The target is a DUF7344 domain-containing protein from Halegenticoccus.

Target sequence: MAAENSELSGRDEVNDVSELLSNPRRQYVVEALDASDGDSVELAALVDDVRELEAADSGGVTDDRTAVALELHHVHLPKLADIGVATYDADRKRVTPDRTRVADLLRAAKEAYRLLSSDA

Starting nanobody (both chains are numbered sequentially): QVQLVESGGGLVQPGGRLRLSCAASGFTSSIDLMQWYRQSPGTERELVAAIISKDGGTDYGDSVKGRFTISRDNAKTTVYLEMNSLKPEDTATYYCSALTDSGRYWGRGTQVTVSS

Folding the sequences together gives this model.
């Protein structure tokens, strides 16, 4: 592969981490995908997983199921698909994560948080 | 400064109709999603309707599907909620919300009361 592709891949990684970090719910989606089993995940199950993760960090508080589902369906899953983290079949409401990509992006996002916090 | 201002609430009898408006101003970031939420005292805030800025697609909470319609004006600065076949259980404070890349914004709400 050409060195040009490596440089673009590096810049793409920075943009992808930025996109992920811009919204906490999107981070929970990636965490839930990383923890999920099987080839694909139903939107309804992903919504439940995200709500559980959010509640755990917020003392049992999260948005209602319909609100989370609409936001994932219309905003977060399309954005994650644009950056190659998953494929989203909007008609069937099924998510097919790229499991290596999910793990790599989540690890990069956690490292970015660590560096930003240590500079404070 | 960013503002969302709701209007159009009021008292209406069961089976009646109302039209809520939400005027958005001061936004410098693109808006991904405009929504209507509602909340009654002692309950969780409930999603009512959403409109996607990119393509104008809409979605609704189950309790209002078929009775309420979300729409926006041509300038895309005002979002509406047309409320038909109103029931006492629709009584709530209705809030406008905007999701942007810089965060979520809320209006102050407008009261809708459905009572005989």
């Amino acid at each position: 592969m050409a060195a040009e592709n490596s440089e673009l891949s590096g810049r793409d990684e920075v943009n992808d981490v930025s996109e992920l970090l811009s919204n906490p719910r999107r981070q929970y989606v990636v965490e839930a995908l990383d923890a999920s089993d099987g080839d694909s995940v139903e939107l309804a199950a992903l919504v439940d997983d995200v709500r559980e993760l959010e509640a755990a960090d917020s003392g049992g508080v999260t948005d209602d199921r319909t609100a989370v589902a609409l936001e994932l369906h219309h905003v977060h899953l399309p954005k994650l698909a644009d950056i190659g983290v998953a494929t989203y079949d909007a008609d069937r409401k099924r998510v097919t994560p790229d499991r290596t990509r999910v793990a790599d992006l989540l690890r990069a996002a956690k490292e970015a948080y660590r560096l930003l916090s240590s500079d404070a | 400064q960013v503002q969302l201002v709701e209007s159009g609430g009021g008292l209406v009898q069961p089976g009646g109709r109302l039209r809520l408006s939400c005027a958005a101003s001061g936004f410098t970031s693109s808006i991904d999603l405009m929504q209507w939420y509602r909340q009654s005292p002692g309950t969780e805030r409930e999603l009512v309707a959403a409109i996607i800025s990119k393509d104008g697609g809409t979605d609704y909470g189950d309790s209002v599907k078929g009775r309420f319609t979300i729409s926006r004006d041509n300038a895309k600065t005002t979002v509406y909620l047309e409320m038909n076949s109103l029931k006492p259980e629709d009584t709530a404070t209705y809030y406008c919300s905007a999701l942007t890349d810089s965060g979520r914004y809320w209006g102050r709400g407008t009261q809708v009361t459905v009572s005989s």

Every structure and binding effect described here is predicted by computation, not measured.

## Step 1: D32E

In the binder's CDR1, D32 rests against target V75 and forms a salt bridge with target K79. Swapping it for glutamate leaves predicted binding about the same. The longer side chain keeps the bridge but loses the packing, suggesting that charge matters more than exact length. D32 stays.

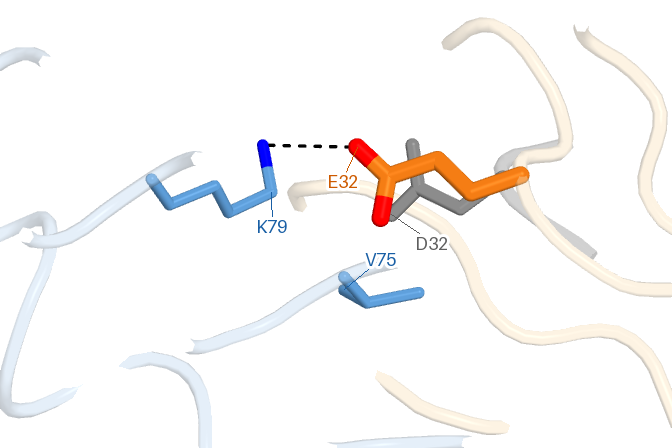
D32E near target V75 and K79, with the old side chain gray, the new one orange and target residues blue. Throughout, dashed lines are the polar contacts of just the one model drawn; some don't hold up in repeat predictions, and the text doesn't count them.

## Step 2: L33Y+I52S

Binder L33 in CDR1 packs against target V75, and I52 in CDR2 against target H74. The pair of swaps is predicted to bind far worse and is dropped. No reliable pose emerges. Tyrosine may crowd the site, or serine may leave a gap.

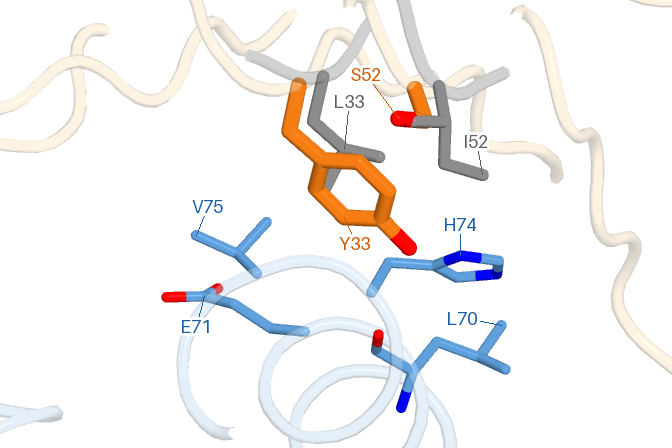
L33Y+I52S with target L70, E71, H74 and V75.

## Step 3: L33E+M34T

Binder L33 again starts against target V75, while its neighbor M34 has no lasting target contact. The predicted effect is strongly negative, so both residues stay. The model cannot place the binder with confidence. A carboxylate would suit the valine poorly, though replacing M34 could also disturb the nanobody's core.

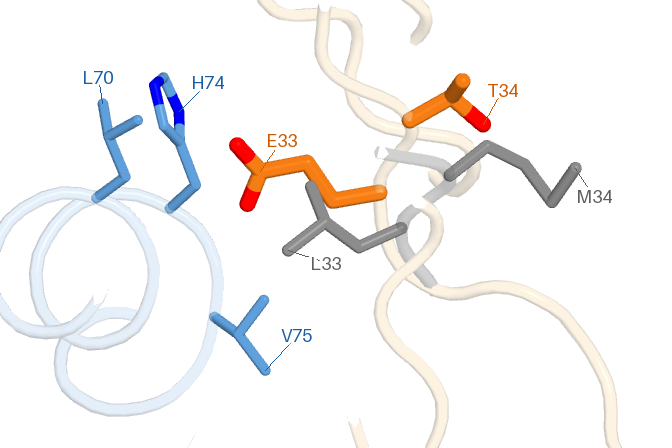
L33E+M34T with target L70, H74 and V75.

## Step 4: L33T+L99I+R104S

Binder L33 touches target V75. In CDR3, L99 lies against target E71 and V75, and R104 pairs with E71. This variant ranks far worse and is discarded. Its pose is uncertain, and the cost could come from losing the salt bridge, reshaping two hydrophobic contacts, or both.

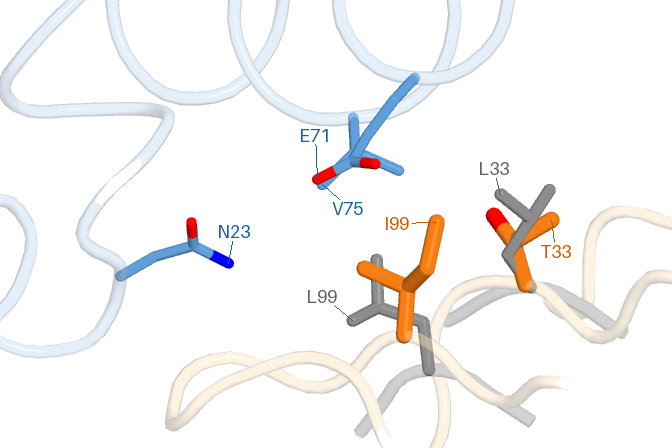
L99I and L33T with target N23, E71 and V75.

## Step 5: Q35K

Q35, in the binder's CDR1, makes no consistent contact with the target. With lysine here the nanobody is predicted to bind better, and this becomes the working design.

K35 forms a salt bridge with target E71, which probably outweighs its approach to the like-charged target R25. Elsewhere, binder Y37 now packs against and hydrogen-bonds to target D63, and binder D101 gains a backbone hydrogen bond with target S22.

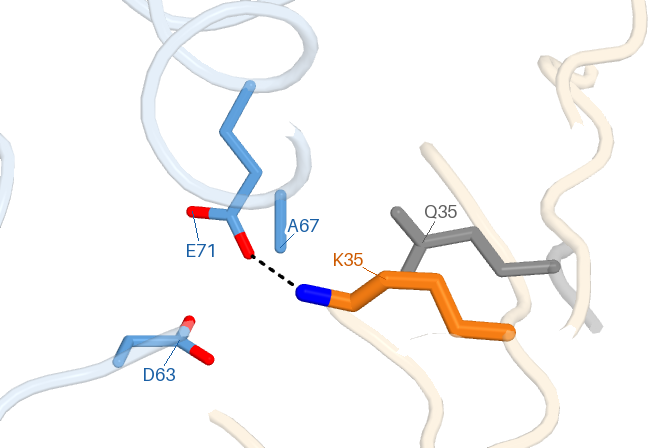
Q35K with target D63, A67 and E71.

## Step 6: I52R

Binder I52 offers a hydrophobic surface to target H74. Arginine in its place is predicted to destabilize the complex severely and is not kept. With no dependable pose, the contacts give no explanation.

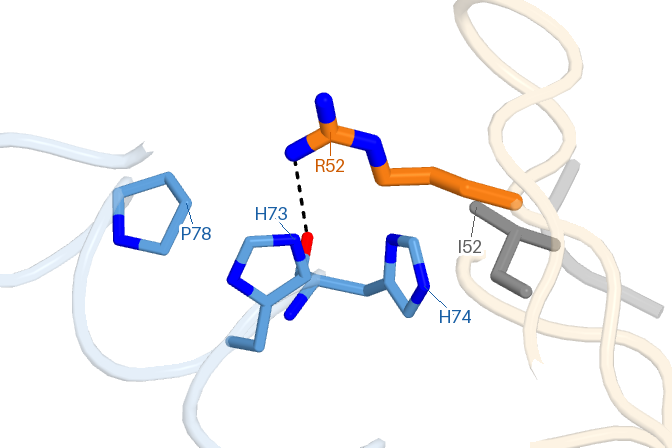
I52R with target H73, H74 and P78.

## Step 7: I52R+S102G+R104H

Binder I52 sits on target H74, and S102 in CDR3 grazes target S22. Binder R104 bridges to target E71 but lies near target R25, another positive charge. The combination ranks far worse, leaving the working design unchanged.

R52 packs and hydrogen-bonds with target H74, H104 does both with target E71, and G102 still brushes target S22. Binder L33 also reaches target H74. These reasonable-looking contacts do not account for the result.

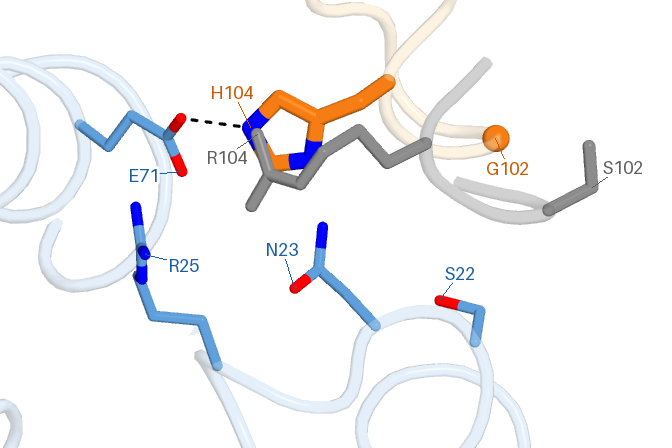
R104H and S102G with target S22, N23, R25 and E71.

## Step 8: I52R+K54R

Both swaps fall in the binder's CDR2, where I52 meets target H74 and K54 has no regular partner. They are predicted to be very damaging and are dropped. The pose is again unresolved, so K54R appears not to offset the cost of I52R.

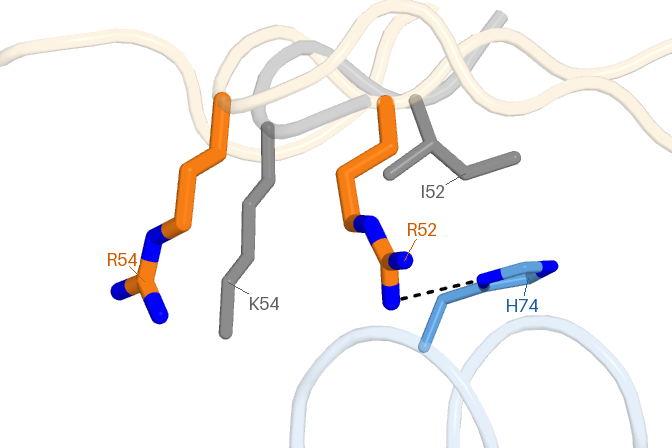
I52R+K54R with target H74.

## Step 9: L33M+I52R

In the working design, binder L33 now leans on target E71, and I52 on target H74. Together the swaps are predicted to stabilize the complex, and both are carried forward.

M33 spreads across target L70, E71 and H74, while R52 packs against H74 and hydrogen-bonds to it. Binder R104 shifts its salt bridge from target E71 to D63. Since I52R alone ranks far worse, methionine makes the difference, perhaps because its flexible chain accommodates the arginine better than branched leucine. L33M is not tested alone.

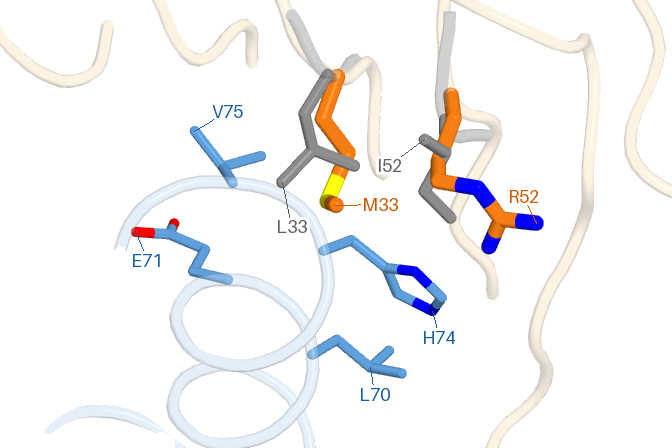
L33M+I52R with target L70, E71, H74 and V75.

## Step 10: D59M+S102I

D59 in the binder's CDR2 contacts target L70, and binder S102 skims target S22 and N23. Making both hydrophobic has a strongly negative predicted effect, and neither swap is kept. No trustworthy pose results. Isoleucine may fit badly beside those polar residues, but the two swaps cannot be separated.

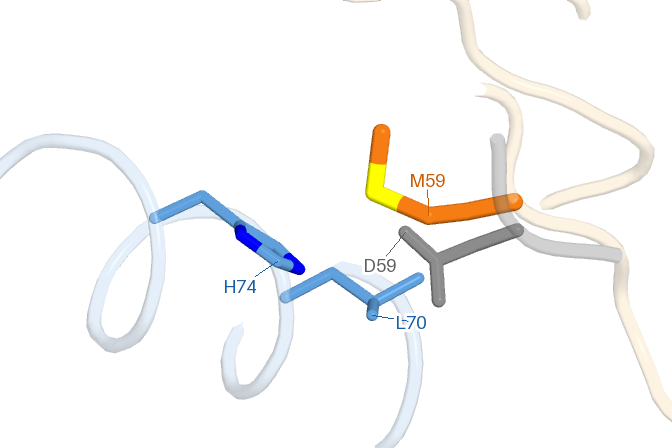
D59M with target L70 and H74.

## Step 11: S102G

Binder S102 has only glancing contact with target S22 and N23. Removing its side chain is predicted to be tolerated, with no clear gain, so serine stays. Glycine still grazes target S22, and the hydroxyl seems to contribute little.

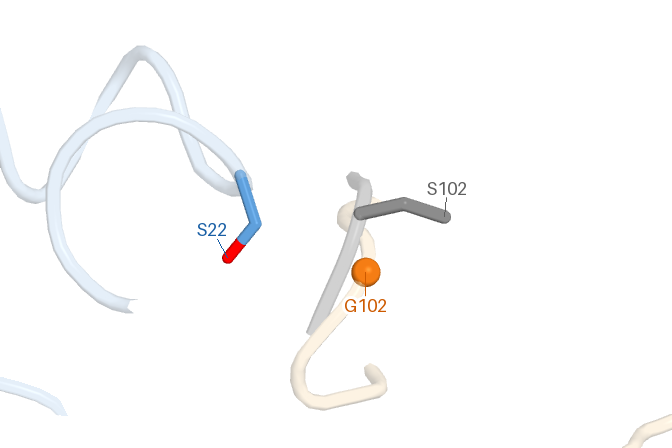
S102G with target S22.

## Step 12: L99K+G103A

Binder L99 covers target E71 and V75, while G103, also in CDR3, lightly touches target S22 and N23. The variant is predicted to bind much worse and is set aside. Its placement is unclear. Lysine may be costly to bury against the valine, or alanine may restrict the loop's backbone.

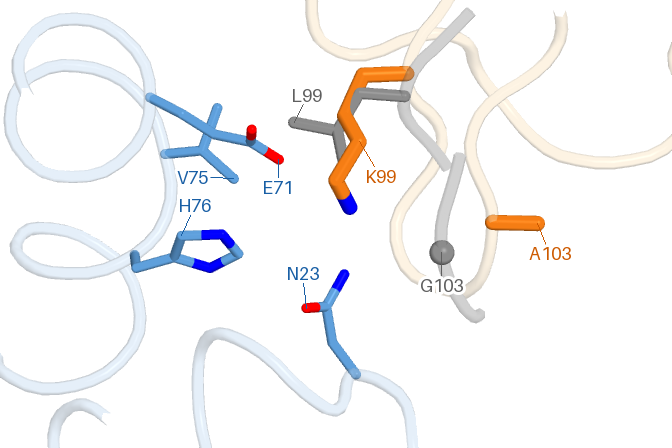
L99K+G103A with target N23, E71, V75 and H76.

## Step 13: S53R+S102G+R104H

S53 in the binder's CDR2 has no stable target contact, and binder S102 brushes target S22 and N23. Binder R104 pairs with target D63 but remains close to target R25. The three swaps are predicted to be advantageous and enter the working design.

H104 packs and hydrogen-bonds with target E71, G102 grazes target S22 and P24, and R53 finds no steady partner. Binder K35 gains packing on target A67, and binder L99 on target H76. Relief of repulsion with target R25 is a plausible reason, but no swap earns the credit alone. The same CDR3 pair appears in the much poorer variant of step 7, which has L33 and S53, so context seems important.

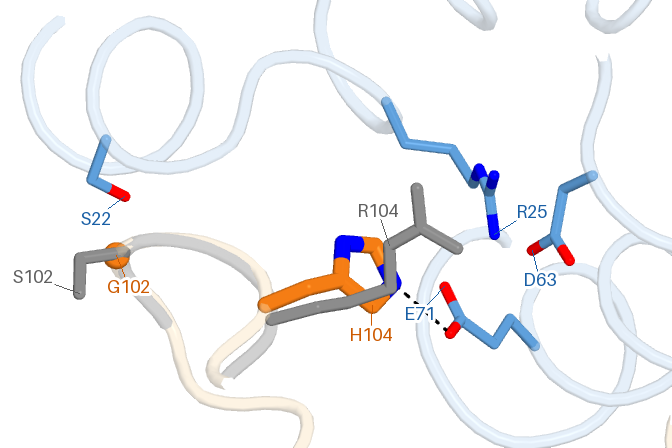
R104H and S102G with target S22, R25, D63 and E71.

## Step 14: D32L

Binder D32 still packs against target V75 and pairs with target K79. Leucine here ranks worse, so aspartate is retained.

L32 cannot form the salt bridge and hardly reaches the valine. Binder L99 also loses target H76, and binder D101 loses its bridge to target R26, along with an unfavorable approach to target E19. Since glutamate is tolerated here, negative charge is probably what this position needs.

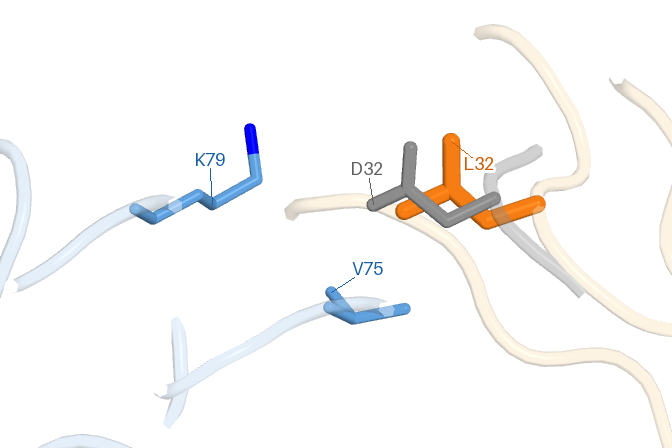
D32L with target V75 and K79.

## Step 15: A50I+L99F

A50 in the binder's CDR2 just reaches target L70, and binder L99 nestles against target E71, V75 and H76. Enlarging both is predicted to destabilize the complex greatly, and the variant is dropped. There is no convincing pose, although crowding at either site is possible.

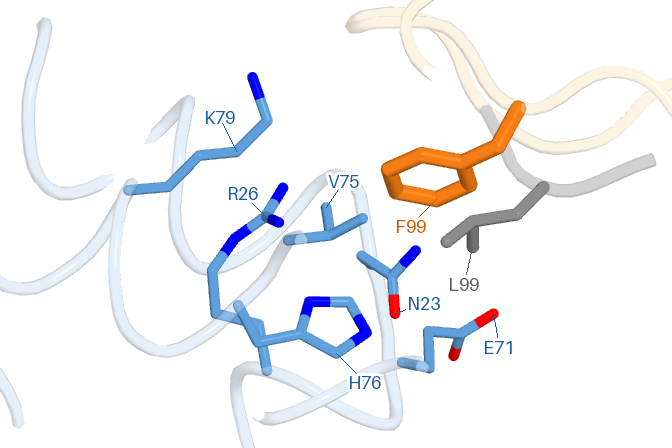
L99F with target N23, R26, E71, V75, H76 and K79.

## Step 16: R52H+L99I+G102S

Binder R52 packs and hydrogen-bonds with target H74, L99 contacts target E71, V75 and H76, and G102 skims target S22 and P24. The predicted effect is negative, and the working design stands.

H52 still packs on target H74 and hydrogen-bonds to its backbone, while S102 makes only light contacts. I99 keeps just target E71. Binder M33 gains target H74, but binder K35 loses packing on target A67 and E71 and nears target R25. The thinner packing may explain the decline, though no swap is isolated.

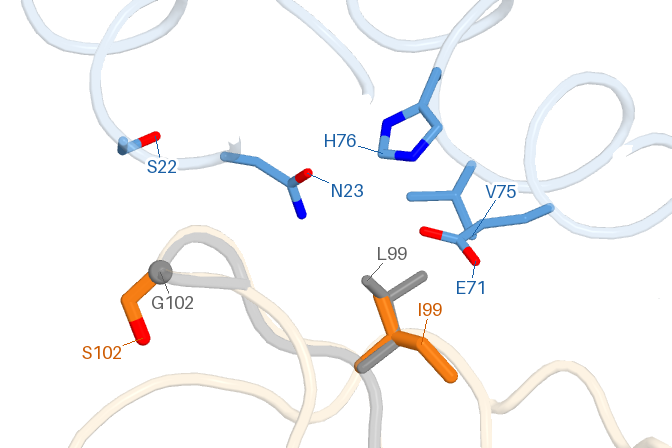
L99I and G102S with target S22, N23, E71, V75 and H76.

## Step 17: M33Y+L99Y+H104Q

All three binder residues touch target E71. M33 also covers target L70, L99 reaches target V75 and H76, and H104 supplies a hydrogen bond. The variant is predicted to bind far worse and is not kept. No firm pose is found, but two tyrosines may be too bulky for this shared surface.

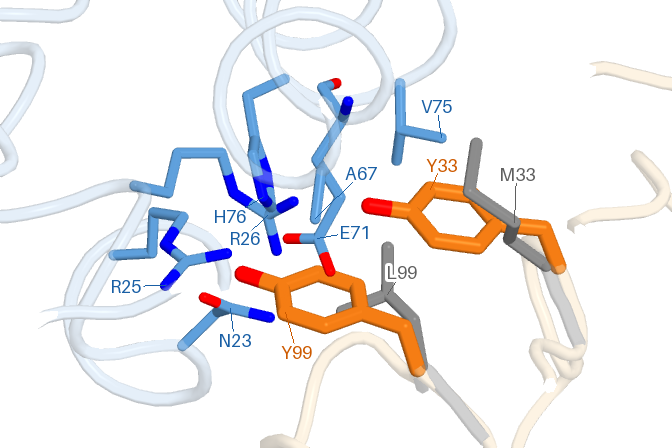
L99Y and M33Y, overlaid on the earlier design's pose, with target N23, R25, R26, A67, E71, V75 and H76.

## What the target asks of a binder

The best design comes from step 13 and carries L33M+Q35K+I52R+S53R+S102G+R104H. It ranks far better than the start, and its interface is predicted with confidence.

Final sequence: QVQLVESGGGLVQPGGRLRLSCAASGFTSSIDMMKWYRQSPGTERELVAAIRRKDGGTDYGDSVKGRFTISRDNAKTTVYLEMNSLKPEDTATYYCSALTDGGHYWGRGTQVTVSS

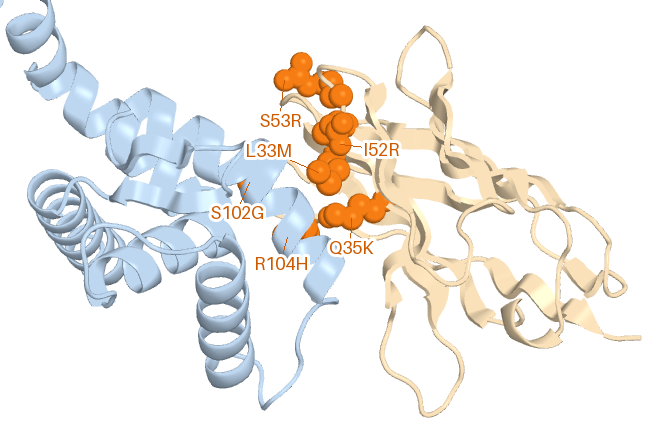
The final complex, with the target pale blue, the binder pale orange and side chains that differ from the start as orange spheres.

The predictions favor a binder that surrounds target E71, with a positive charge at 35, flexible aliphatic packing from M33 and L99, and a hydrogen bond from H104. They favor arginine at binder 52 against target H74, but only in designs that also have M33. Binder 32 suits an acidic side chain facing target K79, and either glycine or serine fits at binder 102.

Several binder contacts are never tested singly. Framework Y37 and L47 cover target D63, D64, T66 and A67, and D59 rests on target L70. Binder T100 and D101 make backbone hydrogen bonds around target S22 and N23, and D101 bridges to target R26 and K79.

The predictions argue against losing the charge at binder 32 or placing R52 alongside L33. Aromatic, charged or beta-branched residues at binder 33 and 99 also call for caution: every variant containing one ranks worse, though each carries other swaps too.